# Minibinder swaps against a Maricaulis GNAT acetyltransferase

The target is an acetyltransferase (GNAT) domain-containing protein from Maricaulis.

Target sequence, possibly a single domain of the protein: MPPEMLSGEGGAIRLCEHLEPRAPTHVPTLRYAIEAAGQTVGEVRVRLGDSDDLKRHFGQIGYEVYPAYRGRGHASLACQLALTVMRDLGYGEAWITCNPENLASRRVCDKAGAELVEIIDIPVEHVMYEHGIRQKCRYRIVL

Starting binder sequence: SEEKLRHFFHLNGFSDEQIDAIMEAIKEVRRDPSSRRAKRLKARAEELAKENGEALQFFMSAANQ

Predicted structure:
Amino acid sequence: MPPEMLSGEGGAIRLCEHLEPRAPTHVPTLRYAIEAAGQTVGEVRVRLGDSDDLKRHFGQIGYEVYPAYRGRGHASLACQLALTVMRDLGYGEAWITCNPENLASRRVCDKAGAELVEIIDIPVEHVMYEHGIRQKCRYRIVL
Amino acid sequence: SEEKLRHFFHLNGFSDEQIDAIMEAIKEVRRDPSSRRAKRLKARAEELAKENGEALQFFMSAANQ
């Protein structure tokens, strides 16, 4: 059972939704609200699976901090709490991806102790390529 | 394809109902971008995706195809 809430210094994540896949090619997704000082400031998602497509392109953890709250460490804390969720669910490692130009996300990965394994090109047939994404950094964290 | 877009939005935390609304907007904007219906559906989809930059990017890109 995924935790309903995890807290850290200066914030928390709260489970909003356990999105069950409608299609067999999809994976369950845990959607957490990022909370700080009584406010929802963003969202972090844990994608439950270990397919190549997750580990190479989408990542197992994704996050967005609302623009007004960026630059305050919220994404870093949320990422670290999401890694705890993955460890509690029995994962031995986690893969996070981000566009190479997304310096904020790369710093979040660095602060979490992730290793940059490679930067890959998105295959031309992938939906990401179709919609303008060309490369991903692949970060790995031992849990 | 529609299935691949639905997968992308699912991984970005949208419920099936939200994905249905987003896909309806994409289809209608592609069909008749100047109509009142297309403008209404586009505005709703943009509101759903506004706090997720990648989701908004995918919506706008798909709607303009």
């Amino acid at each position: 059972m995924p935790p309903e809430m995890l807290s850290g210094e200066g914030g928390a994540i709260r489970l909003c939704e356990h999105l069950e896949p409608r299609a067999p090619t999809h994976v369950p997704t845990l959607r957490y609200a990022i909370e700080a000082a009584g406010q929802t400031v963003g969202e972090v998602r844990v994608r439950l699976g270990d397919s190549d497509d997750l580990k190479r392109h989408f990542g197992q953890i994704g996050y967005e901090v609302y623009p007004a709250y960026r630059g305050r460490g919220h994404a870093s804390l949320a990422c670290q709490l999401a890694l705890t969720v993955m460890r509690d669910l029995g994962y031995g490692e986690a893969w996070i991806t981000c566009n190479p130009e997304n310096l904020a996300s790369r710093r979040v990965c660095d602060k979490a102790g992730a290793e940059l394994v490679e930067i890959i090109d998105i295959p031309v047939e992938h939906v990401m390529y179709e919609h303008g994404i060309r490369q991903k950094c692949r970060y790995r964290i031992v849990l | 394809s529609e299935e691949k877009l639905r997968h992308f939005f699912h991984l970005n935390g949208f419920s099936d109902e939200q994905i249905d609304a987003i896909m309806e907007a994409i289809k209608e904007v592609r069909r008749d971008p100047s109509s009142r219906r297309a403008k209404r559906l586009k505005a709703r989809a943009e509101e759903l995706a506004k706090e997720n930059g990648e989701a908004l990017q995918f919506f706008m890109s798909a709607a303009n195809q």

All structures and outcomes here are computed rather than measured, so they are plausible predictions that remain unverified.

## 1. p.Asp16Val

With p.Asp16Val, predicted affinity is about the same. Binder Asp16, in helix 2, rests against target Arg22 and forms a salt bridge with it. Valine keeps the packing but has no charge to pair with the arginine, which suggests that the salt bridge adds little. The starting design remains the running best.

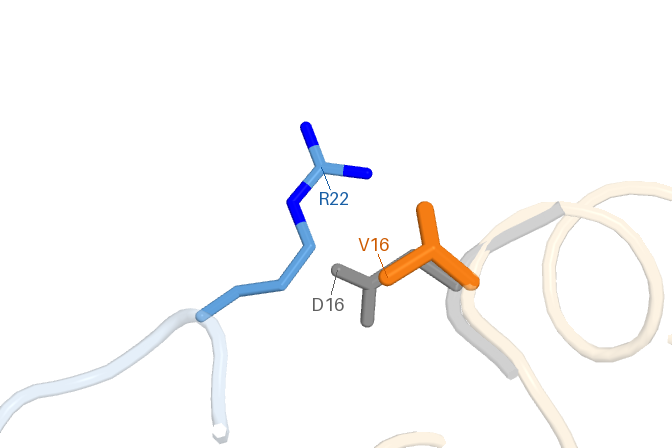
The p.Asp16Val swap beside target Arg22, with the old side chain in gray, the new one in orange and the target residue in blue. These views use one predicted model apiece and draw its polar contacts as dashes; the text goes by what most predictions agree on, which may be fewer bonds.

## 2. p.Phe58Ser

The swap p.Phe58Ser is predicted to diminish binding sharply. Binder Phe58, in helix 4, lies against a largely nonpolar patch formed by target Val127, Met128, His131 and Ile133. With serine, the binder cannot be placed reliably on the target. A small polar side chain probably leaves this patch uncovered, and the swap is dropped.

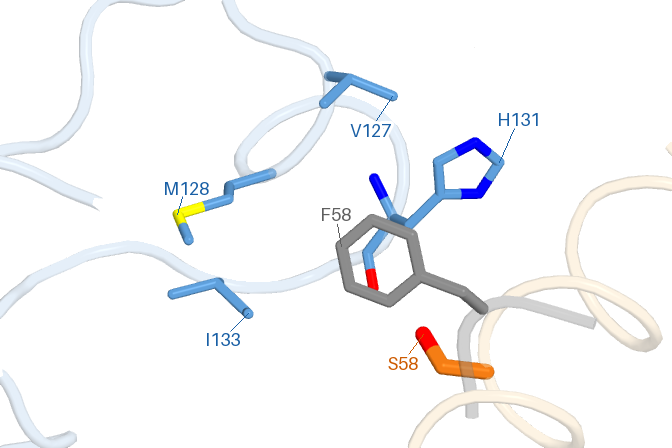
The p.Phe58Ser candidate laid onto the earlier pose, with target Val127, Met128, His131 and Ile133.

## 3. p.Arg6Tyr

The modelled interaction gets much weaker with p.Arg6Tyr. Binder Arg6, in helix 1, sits near target Arg22, so removing its positive charge might be expected to ease repulsion. Instead, the tyrosine candidate has no dependable docked position. The contacts do not explain this, and Arg6 stays.

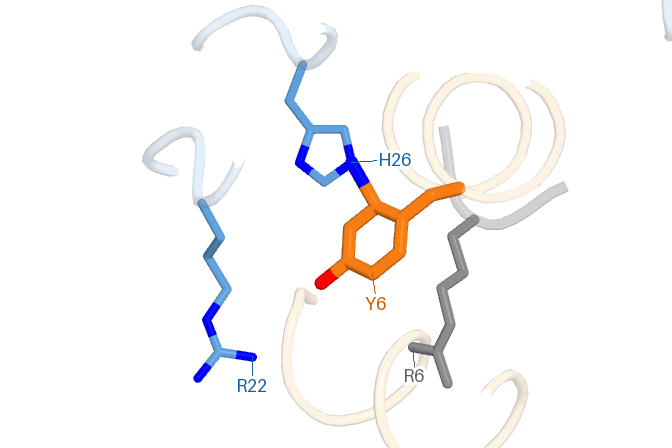
The p.Arg6Tyr swap near target Arg22 and His26.

## 4. p.Glu3Trp

Predicted affinity is lower for p.Glu3Trp. Binder Glu3, early in helix 1, hydrogen-bonds to target His26, whereas tryptophan finds no lasting partner. Elsewhere, binder His10 loses its hydrogen bond to target Thr29, and binder His7 gains one to the backbone of target Thr25. Binder Leu11 adds packing against target Val27 and a backbone hydrogen bond to target Arg45. These gains apparently fall short of the losses, and Glu3 is kept.

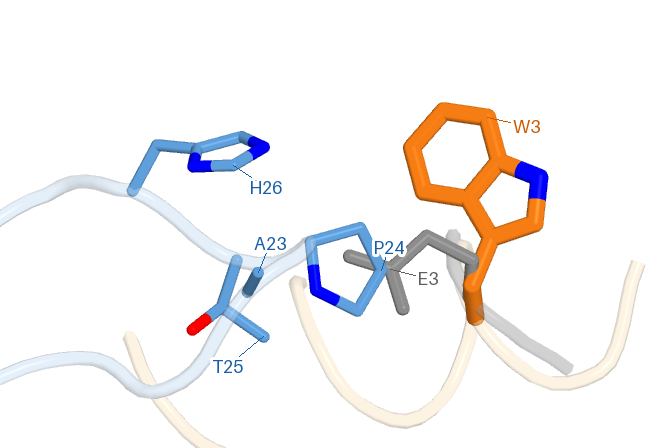
The p.Glu3Trp swap alongside target Ala23, Pro24, Thr25 and His26.

## 5. p.Ser61Thr

For p.Ser61Thr, predicted affinity is far lower. Binder Ser61, in helix 4, both touches target His131 and hydrogen-bonds to it. Threonine keeps the touch but loses the bond, and binder Glu54 stops packing against target Ile133. Threonine also has a hydroxyl, so its extra methyl group may be what upsets the geometry. Serine stays.

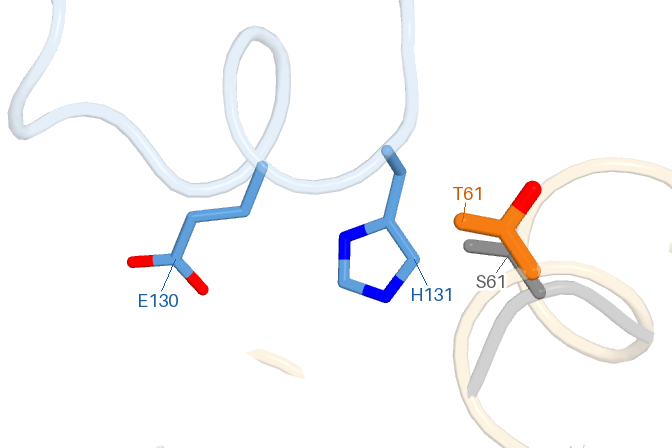
The p.Ser61Thr swap with target Glu130 and His131.

## 6. p.Glu51Tyr

The modelled interaction is essentially unchanged by p.Glu51Tyr. Glu51, in a binder loop, leans on target Tyr66, and tyrosine extends that contact to target Pro67. Meanwhile, binder His10 loses its hydrogen bond to target Thr29, which may offset the broader packing. The starting design is still the running best.

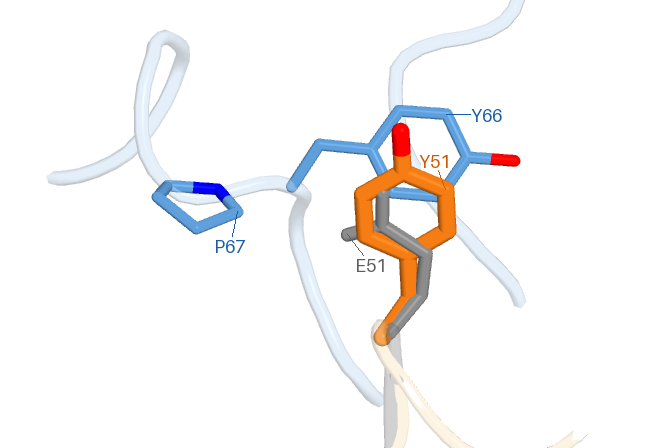
The p.Glu51Tyr swap next to target Tyr66 and Pro67.

## 7. p.Leu5Phe

The p.Leu5Phe candidate has much lower predicted affinity. Binder Leu5, in helix 1, sits against target His131, and with phenylalanine the complex has no well-defined arrangement. Binder Phe58 and Ser61 also press on that histidine, so there may be too little room for a larger, stiffer side chain. Leucine is retained.

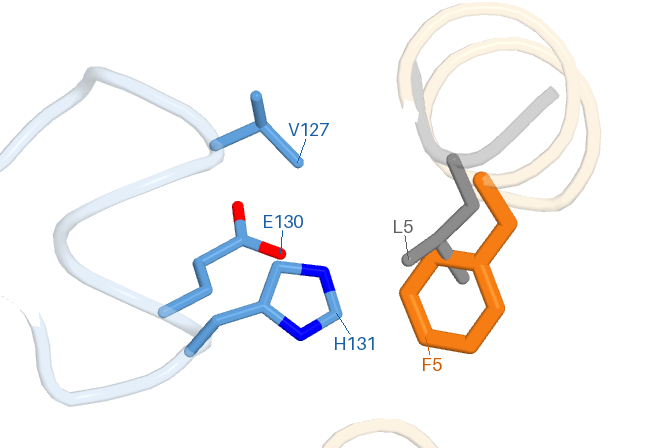
The p.Leu5Phe swap with target Val127, Glu130 and His131.

## 8. p.Glu54Met

Introducing p.Glu54Met is predicted to diminish binding greatly. Binder Glu54, in helix 4, packs against target Ile133 and forms a salt bridge with target Lys136. The methionine candidate cannot be docked with confidence. Methionine could supply nonpolar contact but no negative charge, so the charge pair is likely to matter here. The swap is set aside.

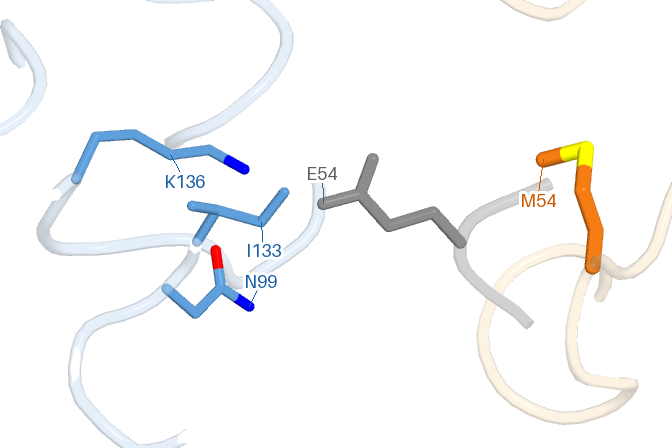
The p.Glu54Met candidate overlaid on the earlier pose, with target Asn99, Ile133 and Lys136.

## 9. p.Lys4Met

With p.Lys4Met, the modelled interaction gets far weaker. Binder Lys4, in helix 1, lies against target Val127, while the methionine candidate's placement is uncertain. Methionine should suit a valine neighbour, so the old contact does not account for the result. Lysine's charge may help, perhaps through nearby target Glu125, although no salt bridge is seen. Lys4 stays.

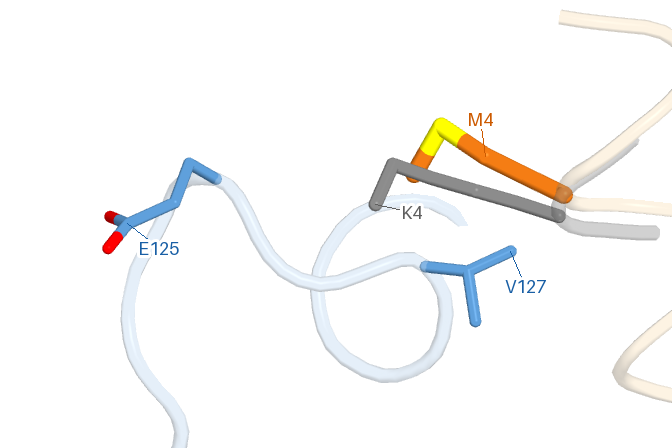
The p.Lys4Met candidate superimposed on the earlier pose, with target Glu125 and Val127.

## 10. p.His7Tyr

The swap p.His7Tyr is predicted to boost binding. Binder His7, in helix 1, packs against target His26. Tyrosine preserves this and adds a hydrogen bond to the backbone of target Val27. Binder His10 also gains contact with target Glu20, while binder Glu54 loses its packing against target Ile133. A closer fit along the target loop that carries His26 plausibly explains the gain. This candidate becomes the running best, and Tyr7 is carried forward.

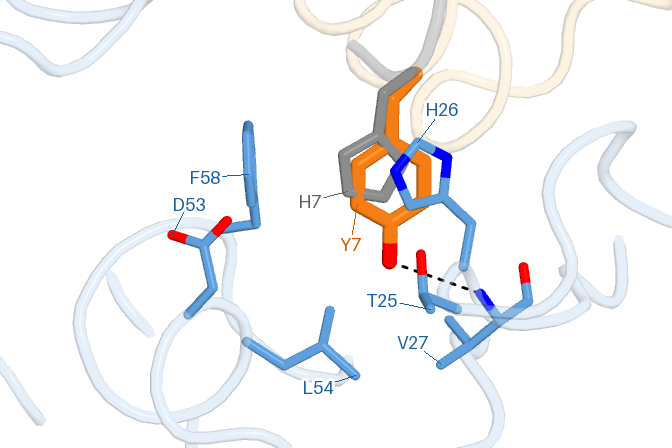
The p.His7Tyr swap among target Thr25, His26, Val27, Asp53, Leu54 and Phe58.

## 11. p.Glu17Lys

Predicted affinity holds about level with p.Glu17Lys. Neither glutamate nor lysine at this position in binder helix 2 makes a persistent contact with the target. Binder Asp20 loses its salt bridge to target Arg22, another hint that charge pairing with this arginine is dispensable. The swap is not carried forward.

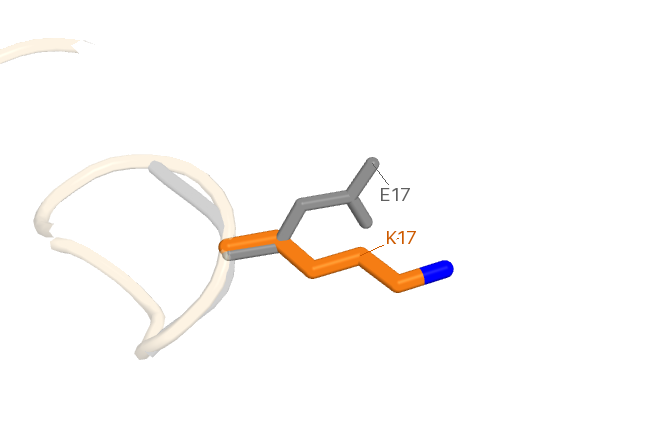
The p.Glu17Lys swap, with no target residue near enough to draw.

## 12. p.Phe14His

The modelled interaction becomes much weaker with p.Phe14His. Phe14, in a binder loop, only grazes target Leu19, and histidine does the same. Binder Glu54 even regains its packing against target Ile133, so the interface contacts offer no explanation. Phenylalanine may support the binder's own fold in a way that the more polar histidine cannot. Phe14 is kept.

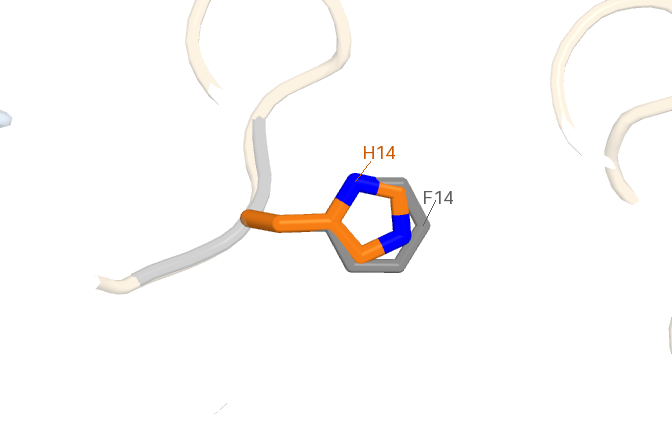
The p.Phe14His swap, with no target residue within drawing range.

## 13. p.Phe8Leu

Predicted affinity is far lower after p.Phe8Leu. Binder Phe8, in helix 1, meets target Phe58, and leucine keeps that contact while also reaching target Val127. However, binder Tyr7 loses its hydrogen bond to the target Val27 backbone, and binder His10 loses both its hydrogen bond and its packing with target Thr29. The aromatic ring may hold helix 1 in the position these neighbours need. The running best is unchanged.

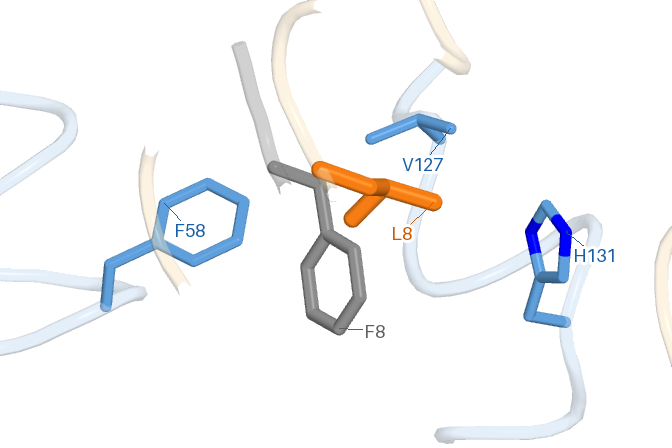
The p.Phe8Leu swap with target Phe58, Val127 and His131.

## 14. p.Asn52Tyr

The swap p.Asn52Tyr is predicted to diminish binding substantially. Asn52, in a binder loop, makes only glancing contact with target Arg45 and Glu64, and tyrosine brushes just as lightly against target Glu64 and Tyr66. Binder Tyr7 gains packing against target Val27, while binder His10 loses contact with target Glu20. These small shifts do not clearly explain so large an effect, though the bulky ring may distort the binder loop. Asn52 stays.

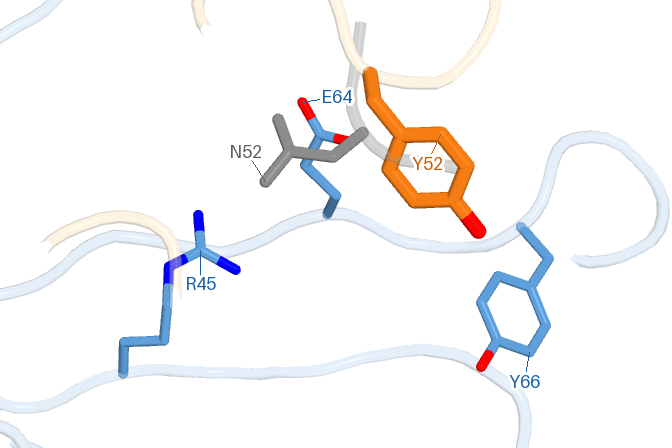
The p.Asn52Tyr swap near target Arg45, Glu64 and Tyr66.

## 15. p.Tyr7Asn

With p.Tyr7Asn, the modelled interaction stays about as strong. Binder Tyr7 packs against target His26 and hydrogen-bonds to the target Val27 backbone. Asparagine keeps the packing and bonds to His26 instead, and binder Glu54 again touches target Ile133. A large ring therefore seems unnecessary at this helix 1 position. What may count is a hydrogen bond to this target loop, which the original histidine lacks. Tyr7 remains in the running best.

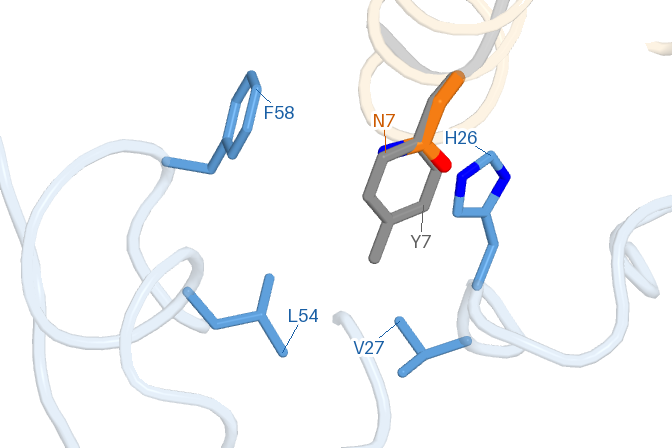
The p.Tyr7Asn swap with target His26, Val27, Leu54 and Phe58.

## 16. p.Glu51Tyr

Predicted affinity is higher when p.Glu51Tyr is made in the binder carrying Tyr7. As in candidate 6, the loop tyrosine covers target Tyr66 and Pro67, where glutamate reaches only Tyr66. Its flat ring is well suited to aromatic and proline surfaces. This time binder His10 keeps its hydrogen bond to target Thr29, and binder Glu54 recovers its packing against target Ile133. The broader contact may pay off because nothing is given up elsewhere. This candidate becomes the running best.

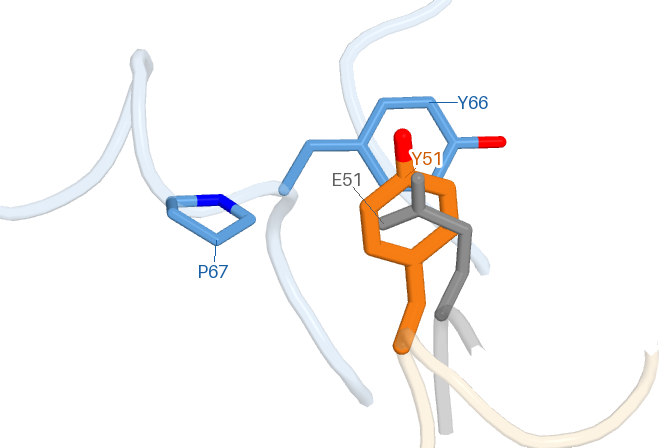
The p.Glu51Tyr swap beside target Tyr66 and Pro67.

## The final design and what the target wants

The overall best is p.His7Tyr + p.Glu51Tyr. Its predicted affinity is far higher than that of the starting design, and its interface is modelled with confidence.

Final binder sequence: SEEKLRYFFHLNGFSDEQIDAIMEAIKEVRRDPSSRRAKRLKARAEELAKYNGEALQFFMSAANQ

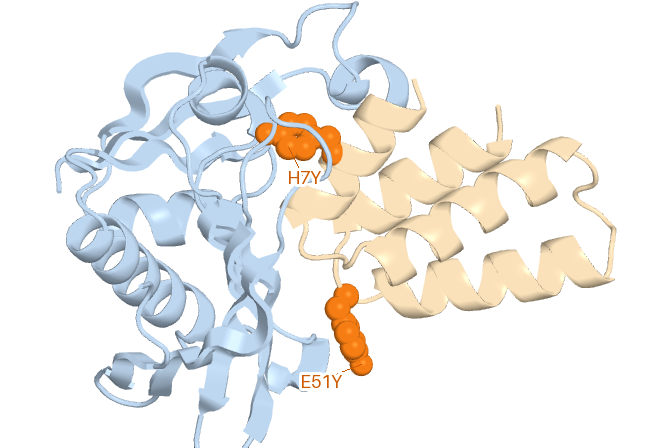
The whole final complex, with the target in pale blue, the binder in pale orange and the side chains from p.His7Tyr + p.Glu51Tyr as orange spheres.

The predictions favor a binder whose helices 1 and 4 carry most of the interface. In helix 1, position 7 does best with a side chain that both packs and hydrogen-bonds at target His26 or Val27, as tyrosine and asparagine do. Binder position 8 prefers phenylalanine to leucine against target Phe58. Binder His10 bonds to target Val27 and Thr29, and binder Leu11 rests on target Arg47, Leu54 and Phe58, although no swap tests either binder residue.

Along the target stretch from Val127 to Lys136, the predictions favor a close match in size and charge. The binder's preferred residues there are aromatic Phe58 on the nonpolar patch, aliphatic Leu5 and small, hydrogen-bonding Ser61 at target His131, Lys4 at target Val127, and acidic Glu54 opposite target Lys136. In the loop before binder helix 4, Tyr51 is favored over target Tyr66 and Pro67, with a benefit seen only alongside binder Tyr7.

The predictions argue against extra bulk at binder positions 3, 5, 52 and 61, a small polar residue at 58, and methionine in place of the charges at 4 and 54. They also favor keeping binder Arg6 and Phe14, whose value is not evident from their target contacts. Binder positions 16 and 17 in helix 2 appear more tolerant, and salt bridges to target Arg22 seem to add little to predicted affinity.